Student: How can a binder cover a site that mixes greasy rings with charged side chains and loop backbone, without burying polar groups unpaired? The target is a cupin domain protein from an unclassified Methanothrix.

Target sequence: MKICRFEEAESFQTPEGLMTPLFAYDNVAITHLKVPAGLQVKPHAYPGDGILILTAGSIKLLGREITDLKAGDLAFIPGETELGLESHEDSEAIILSVPSRYSNVEEFRERLRCIFSGQKEQG

The starting 74-residue minibinder: GKRLVKRLAVIVWFPNGNQYQMKSRSDDVDLSKEEIEEILDELEEKLLEEVKEKEDPNAEYYVEGDYNTVEVED

Co-folded model of the target and the binder:
């Protein structure tokens, strides 16, 4: 049995919101995402599949069509789907990545730490 | 039936909220870690060259490289 206590988990400020890795095992990685009211993210895509479960608030997924999600809704997002994100209220989601490239949650955290907590100098 | 491909992508995030992306794919799903990093480095270099006139050349940015092996229909 594996338990992640959310209150103890490290969070990372990212352009898509406050991201908290919760789980990575076998073929699945899971993170919590806190989306502040007013966030706007232009359409982009990831190579792999995603599942987004909205747990609080409401968001708009900005693709070929605009899809409104409210708490309790689930979206399956196939790889290479161009989607943006817009939110008008504080919202929270659980996001699963399938397949996962991480063997465990610490690899997931280290990757986010390298991307969003490290400094990169241009030139 | 179906076949496997490697999908790769780089996203560059700027502090002003702009982001830019470049993608690649390979039919060689057995690419080594080193080969994957070389492709991601090439995508990053090409992407930054495309956006250099659009962004402050001294701006810090985040680079998110990602890849996955996925099944596609033929």
């Amino acid at each position: 049995m594996k338990i992640c206590r959310f209150e103890e988990a490290e969070s990372f400020q990212t352009p898509e919101g406050l991201m908290t890795p919760l789980f990575a095992y076998d073929n699945v990685a899971i993170t919590h995402l806190k989306v502040p009211a007013g966030l706007q993210v232009k359409p982009h895509a990831y190579p792999g599949d995603g599942i987004l479960i909205l747990t609080a608030g409401s968001i708009k997924l900005l693709g070929r069509e605009i899809t409104d999600l409210k708490a309790g809704d689930l979206a399956f997002i196939p790889g290479e789907t161009e989607l943006g994100l817009e939110s008008h209220e504080d919202s929270e989601a659980i996001i699963l990545s399938v397949p996962s490239r991480y063997s465990n949650v610490e690899e997931f955290r280290e990757r986010l730490r390298c991307i969003f907590s490290g400094q990169k100098e241009q030139g | 039936g179906k076949r496997l491909v490697k999908r790769l992508a780089v996203i560059v995030w700027f502090p002003n909220g702009n982001q830019y992306q470049m993608k690649s794919r390979s039919d060689d799903v057995d690419l080594s870690k080193e080969e994957i990093e070389e492709i991601l480095d090439e995508l990053e270099e090409k992407l930054l060259e495309e956006v250099k006139e659009k962004e402050d050349p001294n701006a810090e940015y985040y680079v998110e490289g990602d890849y996955n092996t996925v099944e596609v229909e033929d």

Tutor: It needs nonpolar surface against the rings and partners for the polar groups. Every structure and outcome here is computed, with no measured affinity behind it. Each candidate makes one or more swaps in the template, the best design so far, and is compared with it.

Student: Is p.Gln21Arg beneficial, detrimental or neutral?

Tutor: Neutral, by prediction. Gln21, on the binder's second strand, hydrogen-bonds to the backbone of target Ala45, while arginine finds no lasting partner. The binder repositions, trading other contacts for salt bridges to target Arg101 and Arg111, which may compensate. The template stays.

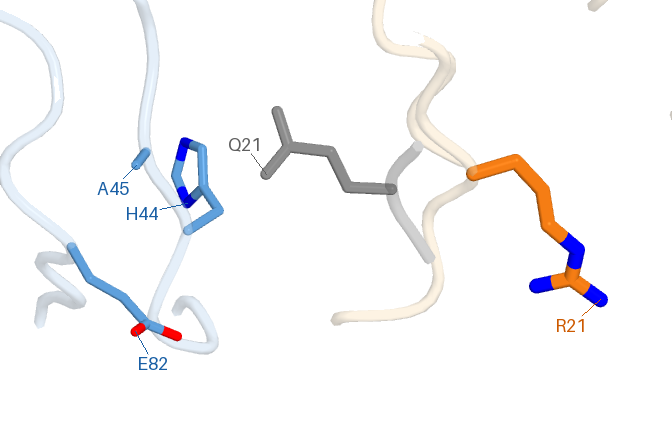
The p.Gln21Arg swap near target His44, Ala45 and Glu82, with the old side chain gray, the new one orange and target residues blue. Each close-up shows one of several predicted models, with close polar atoms joined by dashes; some don't hold up in repeat predictions, and the text doesn't count them.

Student: What would you anticipate from p.Gly65Val?

Tutor: A steep predicted decline, with no reliable placement of the binder. Gly65, on the third strand, hydrogen-bonds through its backbone to target Arg101 and Arg111. A branched side chain probably obstructs that close approach.

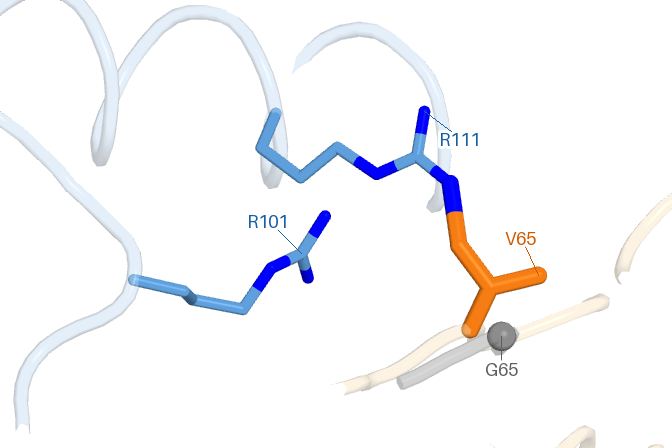
The p.Gly65Val swap with target Arg101 and Arg111.

Student: Is complex formation favoured by p.Tyr67Lys?

Tutor: Strongly disfavoured in the model, which settles on no arrangement. The binder's third-strand Tyr67 rests against target Arg101. Lysine removes the ring and likely brings repulsion between positive charges.

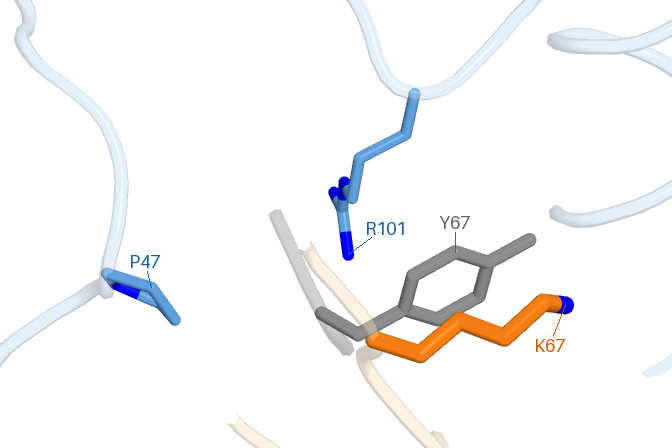
The p.Tyr67Lys swap with target Pro47 and Arg101.

Student: Does p.Gln19Asn raise binding?

Tutor: It doesn't; predicted binding is flat. Second-strand Gln19 touches target Lys42 and hydrogen-bonds to its backbone. The shorter asparagine loses that hold, but the binder moves and its first strand rearranges its contacts, perhaps offsetting the loss. The template is unchanged.

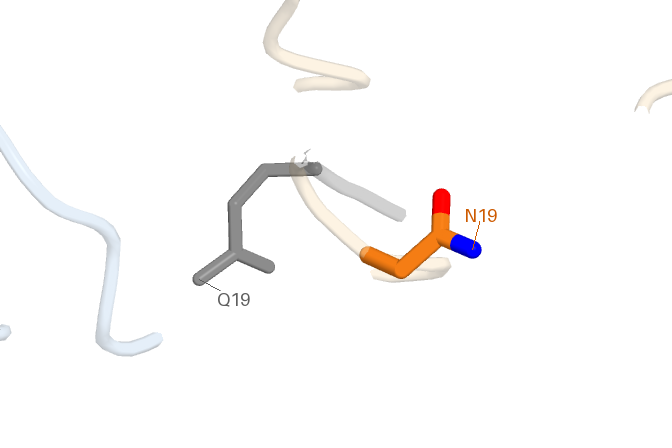
The p.Gln19Asn swap, with the old binder laid onto the new pose.

Student: How would you label p.Arg7Tyr + p.Asn68Leu?

Tutor: Highly detrimental, as computed, leaving no credible complex. First-strand Arg7 forms a salt bridge with target Glu80. Third-strand Asn68 nestles against target Pro47, Gly48 and Pro99, hydrogen-bonding to backbone. Neither replacement offers the same chemistry, and either could be responsible.

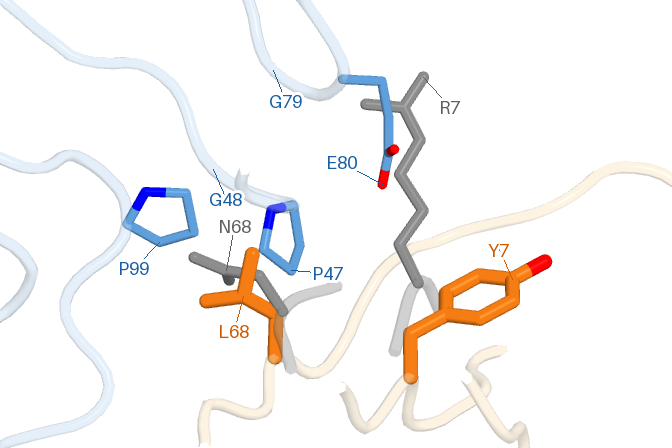
The p.Arg7Tyr + p.Asn68Leu swaps with target Pro47, Gly48, Glu80 and Pro99.

Student: What do you expect of p.Ala9Asp + p.Asn58Pro + p.Tyr62Leu?

Tutor: A large predicted drop, with placement uncertain. Binder Ala9 meets target Pro47, an awkward spot for a charge, and binder Tyr62 lies against target Ile115 and Phe116, which leucine might cover less well. The loop residue Asn58 has no regular contact. The blame can't be divided.

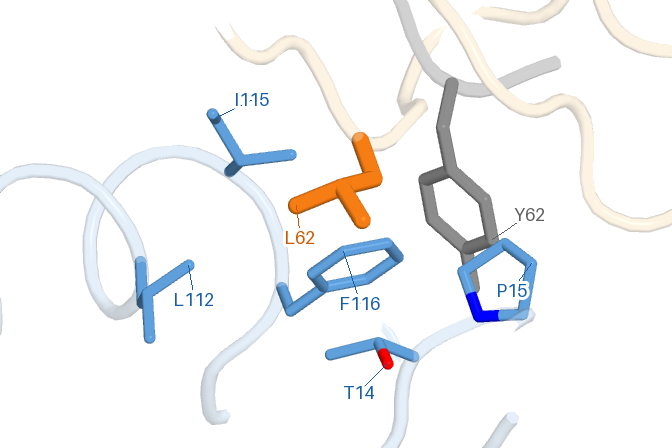
The p.Tyr62Leu swap with target Pro15, Ile115 and Phe116.

Student: Does p.Glu64Phe favour the complex?

Tutor: It is predicted to disfavour it, and the binder's position becomes doubtful. Third-strand Glu64 touches target Ile115 and sits near the like charge of target Glu16. Removing that repulsion sounds helpful, but the ring may be too bulky.

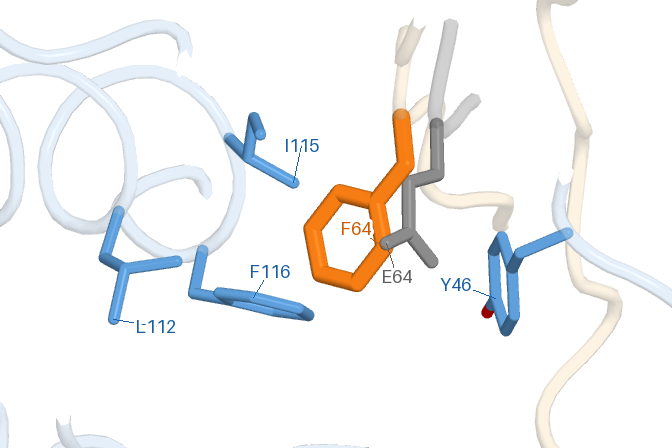
The p.Glu64Phe swap with target Tyr46, Leu112, Ile115 and Phe116.

Student: Would p.Gln21Glu + p.Glu64Leu + p.Asn68Asp raise binding?

Tutor: No, expected binding falls sharply, and no dependable complex emerges. Binder positions 21 and 68 both bond to target backbone, and acids cannot donate hydrogen bonds as amides do. That is a plausible cause, though Leu64 may contribute.

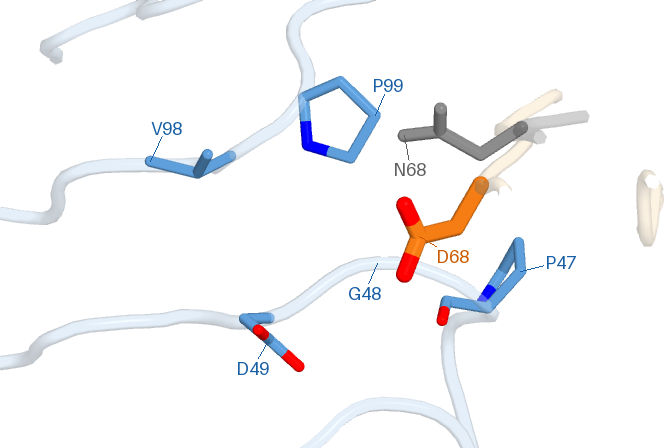
The p.Asn68Asp swap with target Pro47, Gly48, Asp49 and Pro99.

Student: Which label fits p.Arg7Lys + p.Val29Pro?

Tutor: Beneficial, the prediction says. Lys7 keeps the salt bridge to target Glu80 but leaves target Pro47. Position 29, in a binder loop, stays off the interface, where proline may stiffen the chain. The binder resettles, its helix pairing Lys33 with target Glu107 and Glu37 with target Arg101. Neither swap earns sole credit, and both enter the template.

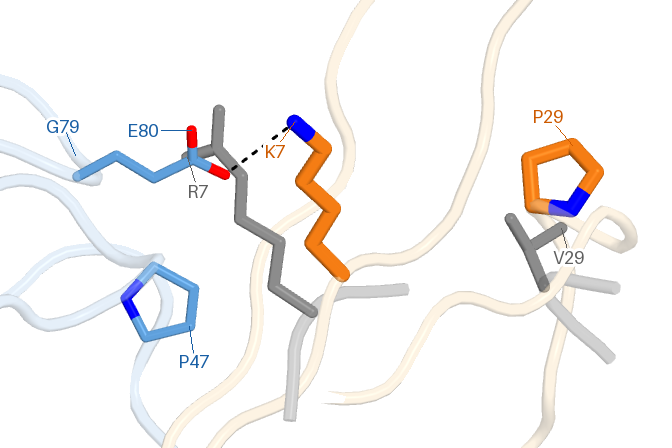
The p.Arg7Lys + p.Val29Pro swaps with target Pro47, Gly79 and Glu80.

Student: What outcome would p.Glu64Asp bring?

Tutor: Essentially no predicted change, so it isn't kept. In this template, binder Glu64 leans on target Tyr46. Aspartate retains that contact and adds a hydrogen bond to it, but lies near target Glu16, so attraction and repulsion may cancel.

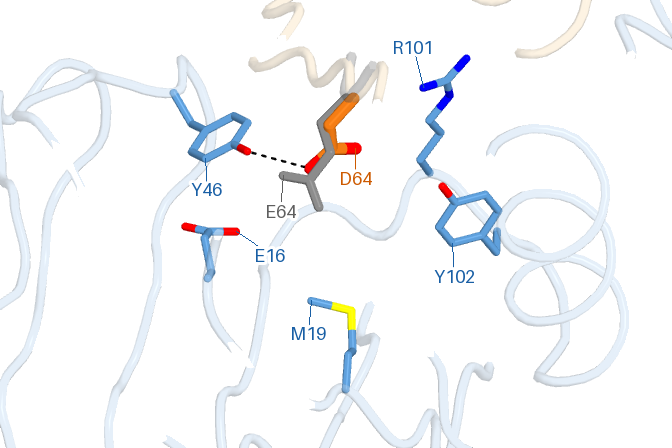
The p.Glu64Asp swap with target Glu16, Met19 and Tyr46.

Student: Is association favoured by p.Gln19His + p.Val63Leu + p.Asn68Glu?

Tutor: Heavily disfavoured in the calculation, with no trustworthy docking. Binder Gln19 now bonds to the backbone of target Pro43, Val63 touches target Ile115, and Asn68 bonds to the backbone of target Pro47. Glutamate seems ill suited to that last role, but its effect isn't isolated.

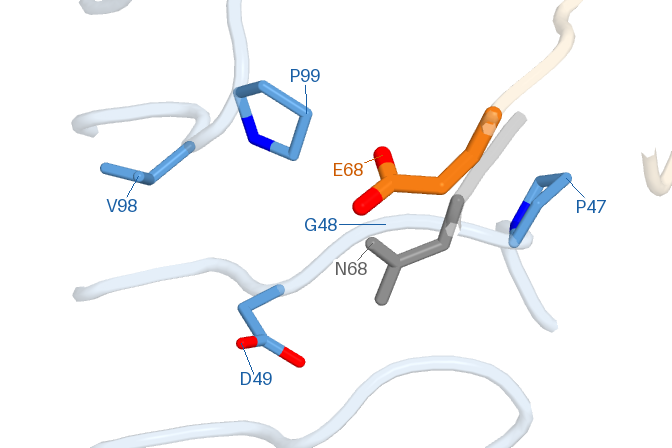
The p.Asn68Glu swap with target Pro47, Gly48, Asp49 and Pro99.

Student: Say whether p.Trp13Phe + p.Val63Thr + p.Glu64Val raises binding.

Tutor: It does, in the model. First-strand Phe13 keeps tryptophan's contacts with target Pro15 and His44 and adds Glu16. Thr63 exchanges target Ile115 for a hydrogen bond to target Arg111. Val64 still meets target Tyr46, and binder Tyr62 now bonds to target Glu16, perhaps helped by the neighbouring acid's removal. The gain belongs to the set, which joins the template.

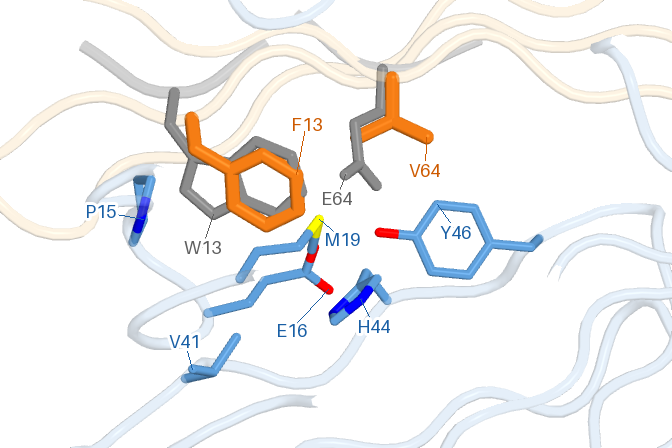
The p.Trp13Phe + p.Glu64Val swaps with target Pro15, Glu16, His44 and Tyr46.

Student: Beneficial, detrimental or neutral for p.Asn68Phe?

Tutor: Severely detrimental, by prediction, with the binding geometry unresolved. This swap isolates binder Asn68. Phenylalanine cannot reproduce its hydrogen bond to target Pro47 and probably crowds the niche beside target Gly48 and Pro99.

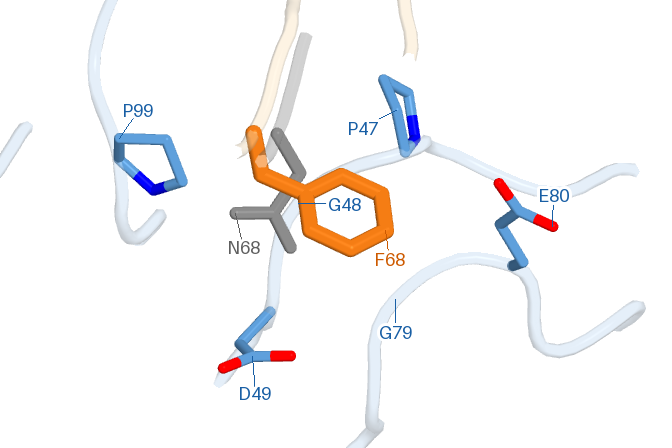
The p.Asn68Phe swap with target Pro47, Gly48 and Pro99.

Student: What would you anticipate with p.Glu60Thr?

Tutor: About the same computed binding. Glu60, in a binder loop, only grazes target Phe116 and Gln119, so threonine's lack of contact apparently costs little. The template keeps glutamate.

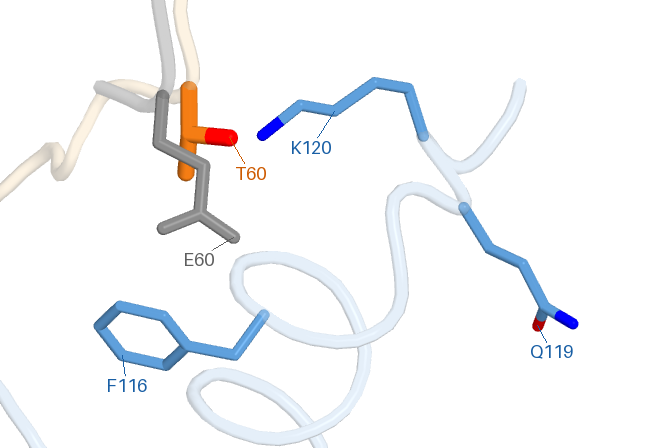
The p.Glu60Thr swap with target Phe116, Gln119 and Lys120.

Student: Is the complex favoured by p.Leu8Asp + p.Phe13Leu + p.Tyr67Val?

Tutor: Greatly disfavoured, the model suggests, and it finds no convincing fit. Binder Leu8 only brushes target Pro47, but Phe13 covers target Pro15 and His44, while Tyr67 lies against target Pro99 and Arg101. Losing the rings could explain it, as could an acid destabilizing the first strand.

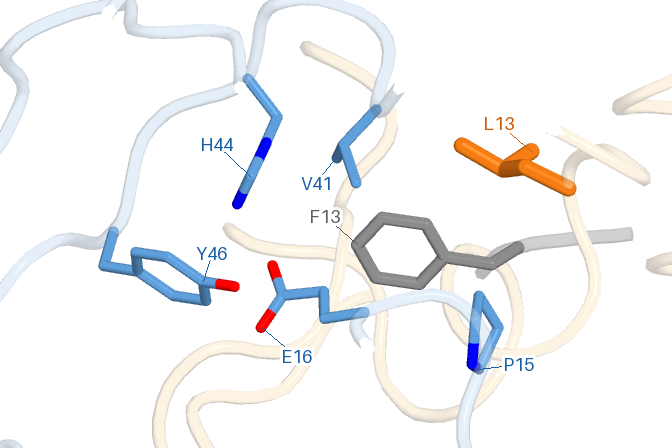
The p.Phe13Leu swap with target Pro15, Glu16 and His44.

Student: Does p.Leu40Val + p.Asn68Ala strengthen binding?

Tutor: No, predicted binding is much weaker. On the binder's helix, Leu40 presses against target Arg101, which valine scarcely reaches. Ala68 still touches target Pro47 and Pro99 but loses Gly48 and the hydrogen bond. New polar contacts elsewhere seem not to repay these combined losses.

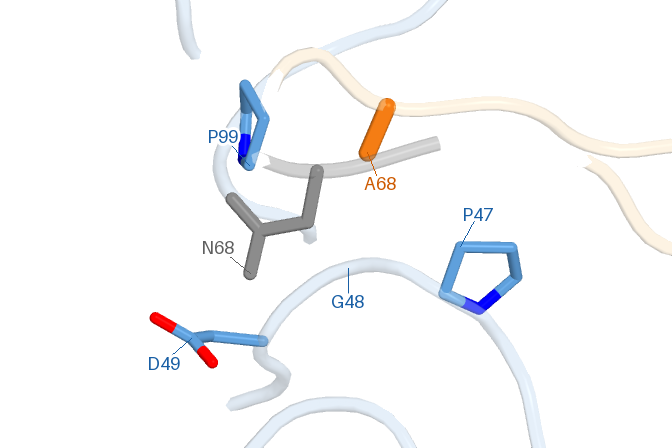
The p.Asn68Ala swap with target Pro47, Gly48 and Pro99.

Student: What is your label for p.Asp66Pro + p.Asn68Lys?

Tutor: Very detrimental, as modelled, with no secure orientation. Binder Asp66 lies against target Tyr46 and Pro47 and bonds to the backbone of Gly48. Proline may distort the third strand, and lysine may be too long for Asn68's niche.

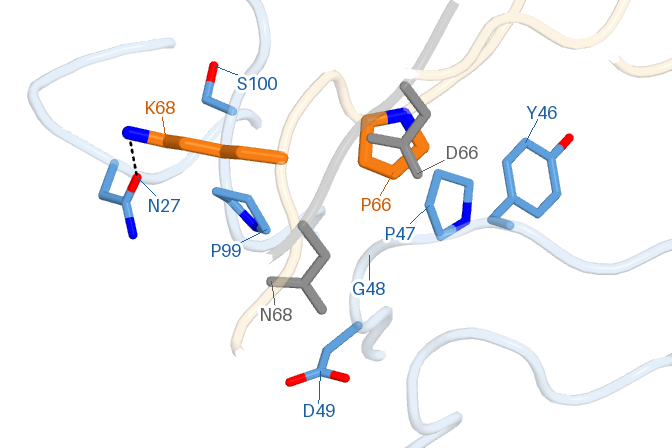
The p.Asp66Pro + p.Asn68Lys swaps with target Tyr46, Pro47, Gly48 and Pro99.

Student: What should I expect from p.Glu37Asn?

Tutor: A predicted improvement. Glu37, on the binder's helix, forms a salt bridge with target Arg101. Asparagine instead hydrogen-bonds to both that residue's side chain and its backbone, while binder Lys33 switches from target Ser103 and Glu107 to the backbone of Asp26 and Ser100. An amide both donates and accepts, which may suit this loop better than a charge does. Asn37 enters the template.

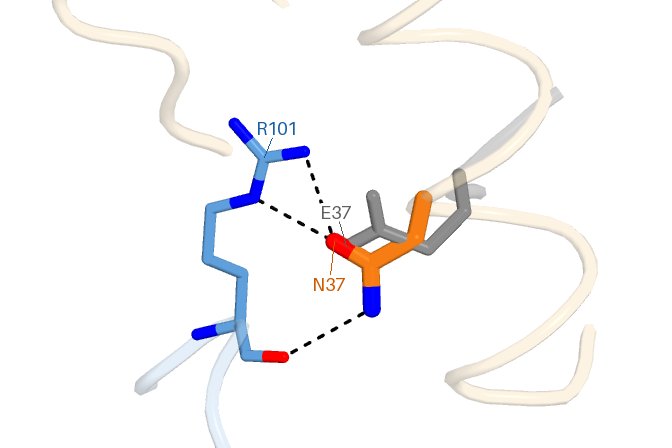
The p.Glu37Asn swap with target Arg101.

Student: Is complex formation favoured or disfavoured by p.Gly17Ala?

Tutor: Strongly disfavoured, by prediction. Second-strand Gly17 just skims target Lys42, and alanine makes no lasting contact, so direct contacts explain little. Glycine may allow a backbone shape that positions its neighbours: binder Ile11, Phe13 and Gln19 lose contacts with target His44, Pro15 and Lys42 respectively, though others form.

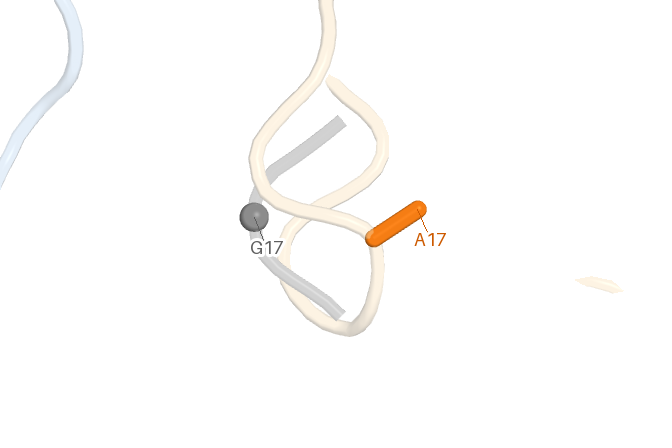
The p.Gly17Ala swap on the binder.

Student: Which design comes out best overall?

Tutor: The one carrying p.Arg7Lys + p.Trp13Phe + p.Val29Pro + p.Glu37Asn + p.Val63Thr + p.Glu64Val. It is predicted to bind far better than the start, with a confidently modelled interface.

Its sequence: GKRLVKKLAVIVFFPNGNQYQMKSRSDDPDLSKEEINEILDELEEKLLEEVKEKEDPNAEYYTVGDYNTVEVED

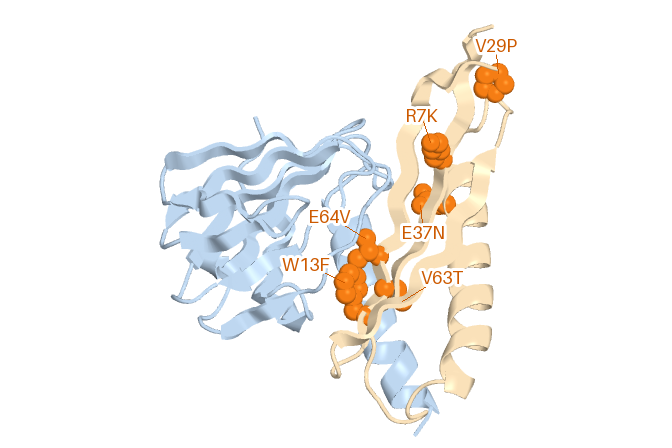
The whole final complex, with the target pale blue, the binder pale orange and side chains that differ from the start as orange spheres.

Student: What does this target want from a binder?

Tutor: The predictions favour a close-fitting third strand, with glycine at 65, tyrosine at 67 against target Arg101, and asparagine at 68 bonding to the backbone of target Pro47. Every candidate replacing Asn68 fares far worse, though only phenylalanine is tested alone. The binder's helix also engages target Arg101, through Lys33, Leu40, Asp41 and Asn37, where the amide outperforms glutamate.

With less certainty, since the swaps come in groups, the models favour binder rings at 13 and 62 around target Pro15, small Ala9 against target Pro47, a hydroxyl at 63 for target Arg111, and compact valine at 64 against target Tyr46. Binder positions 19, 21 and 60 tolerate the single swaps tried. The predictions argue against replacing Gly17 or Gly65, a large ring at 64 or 68, and a positive charge at 67.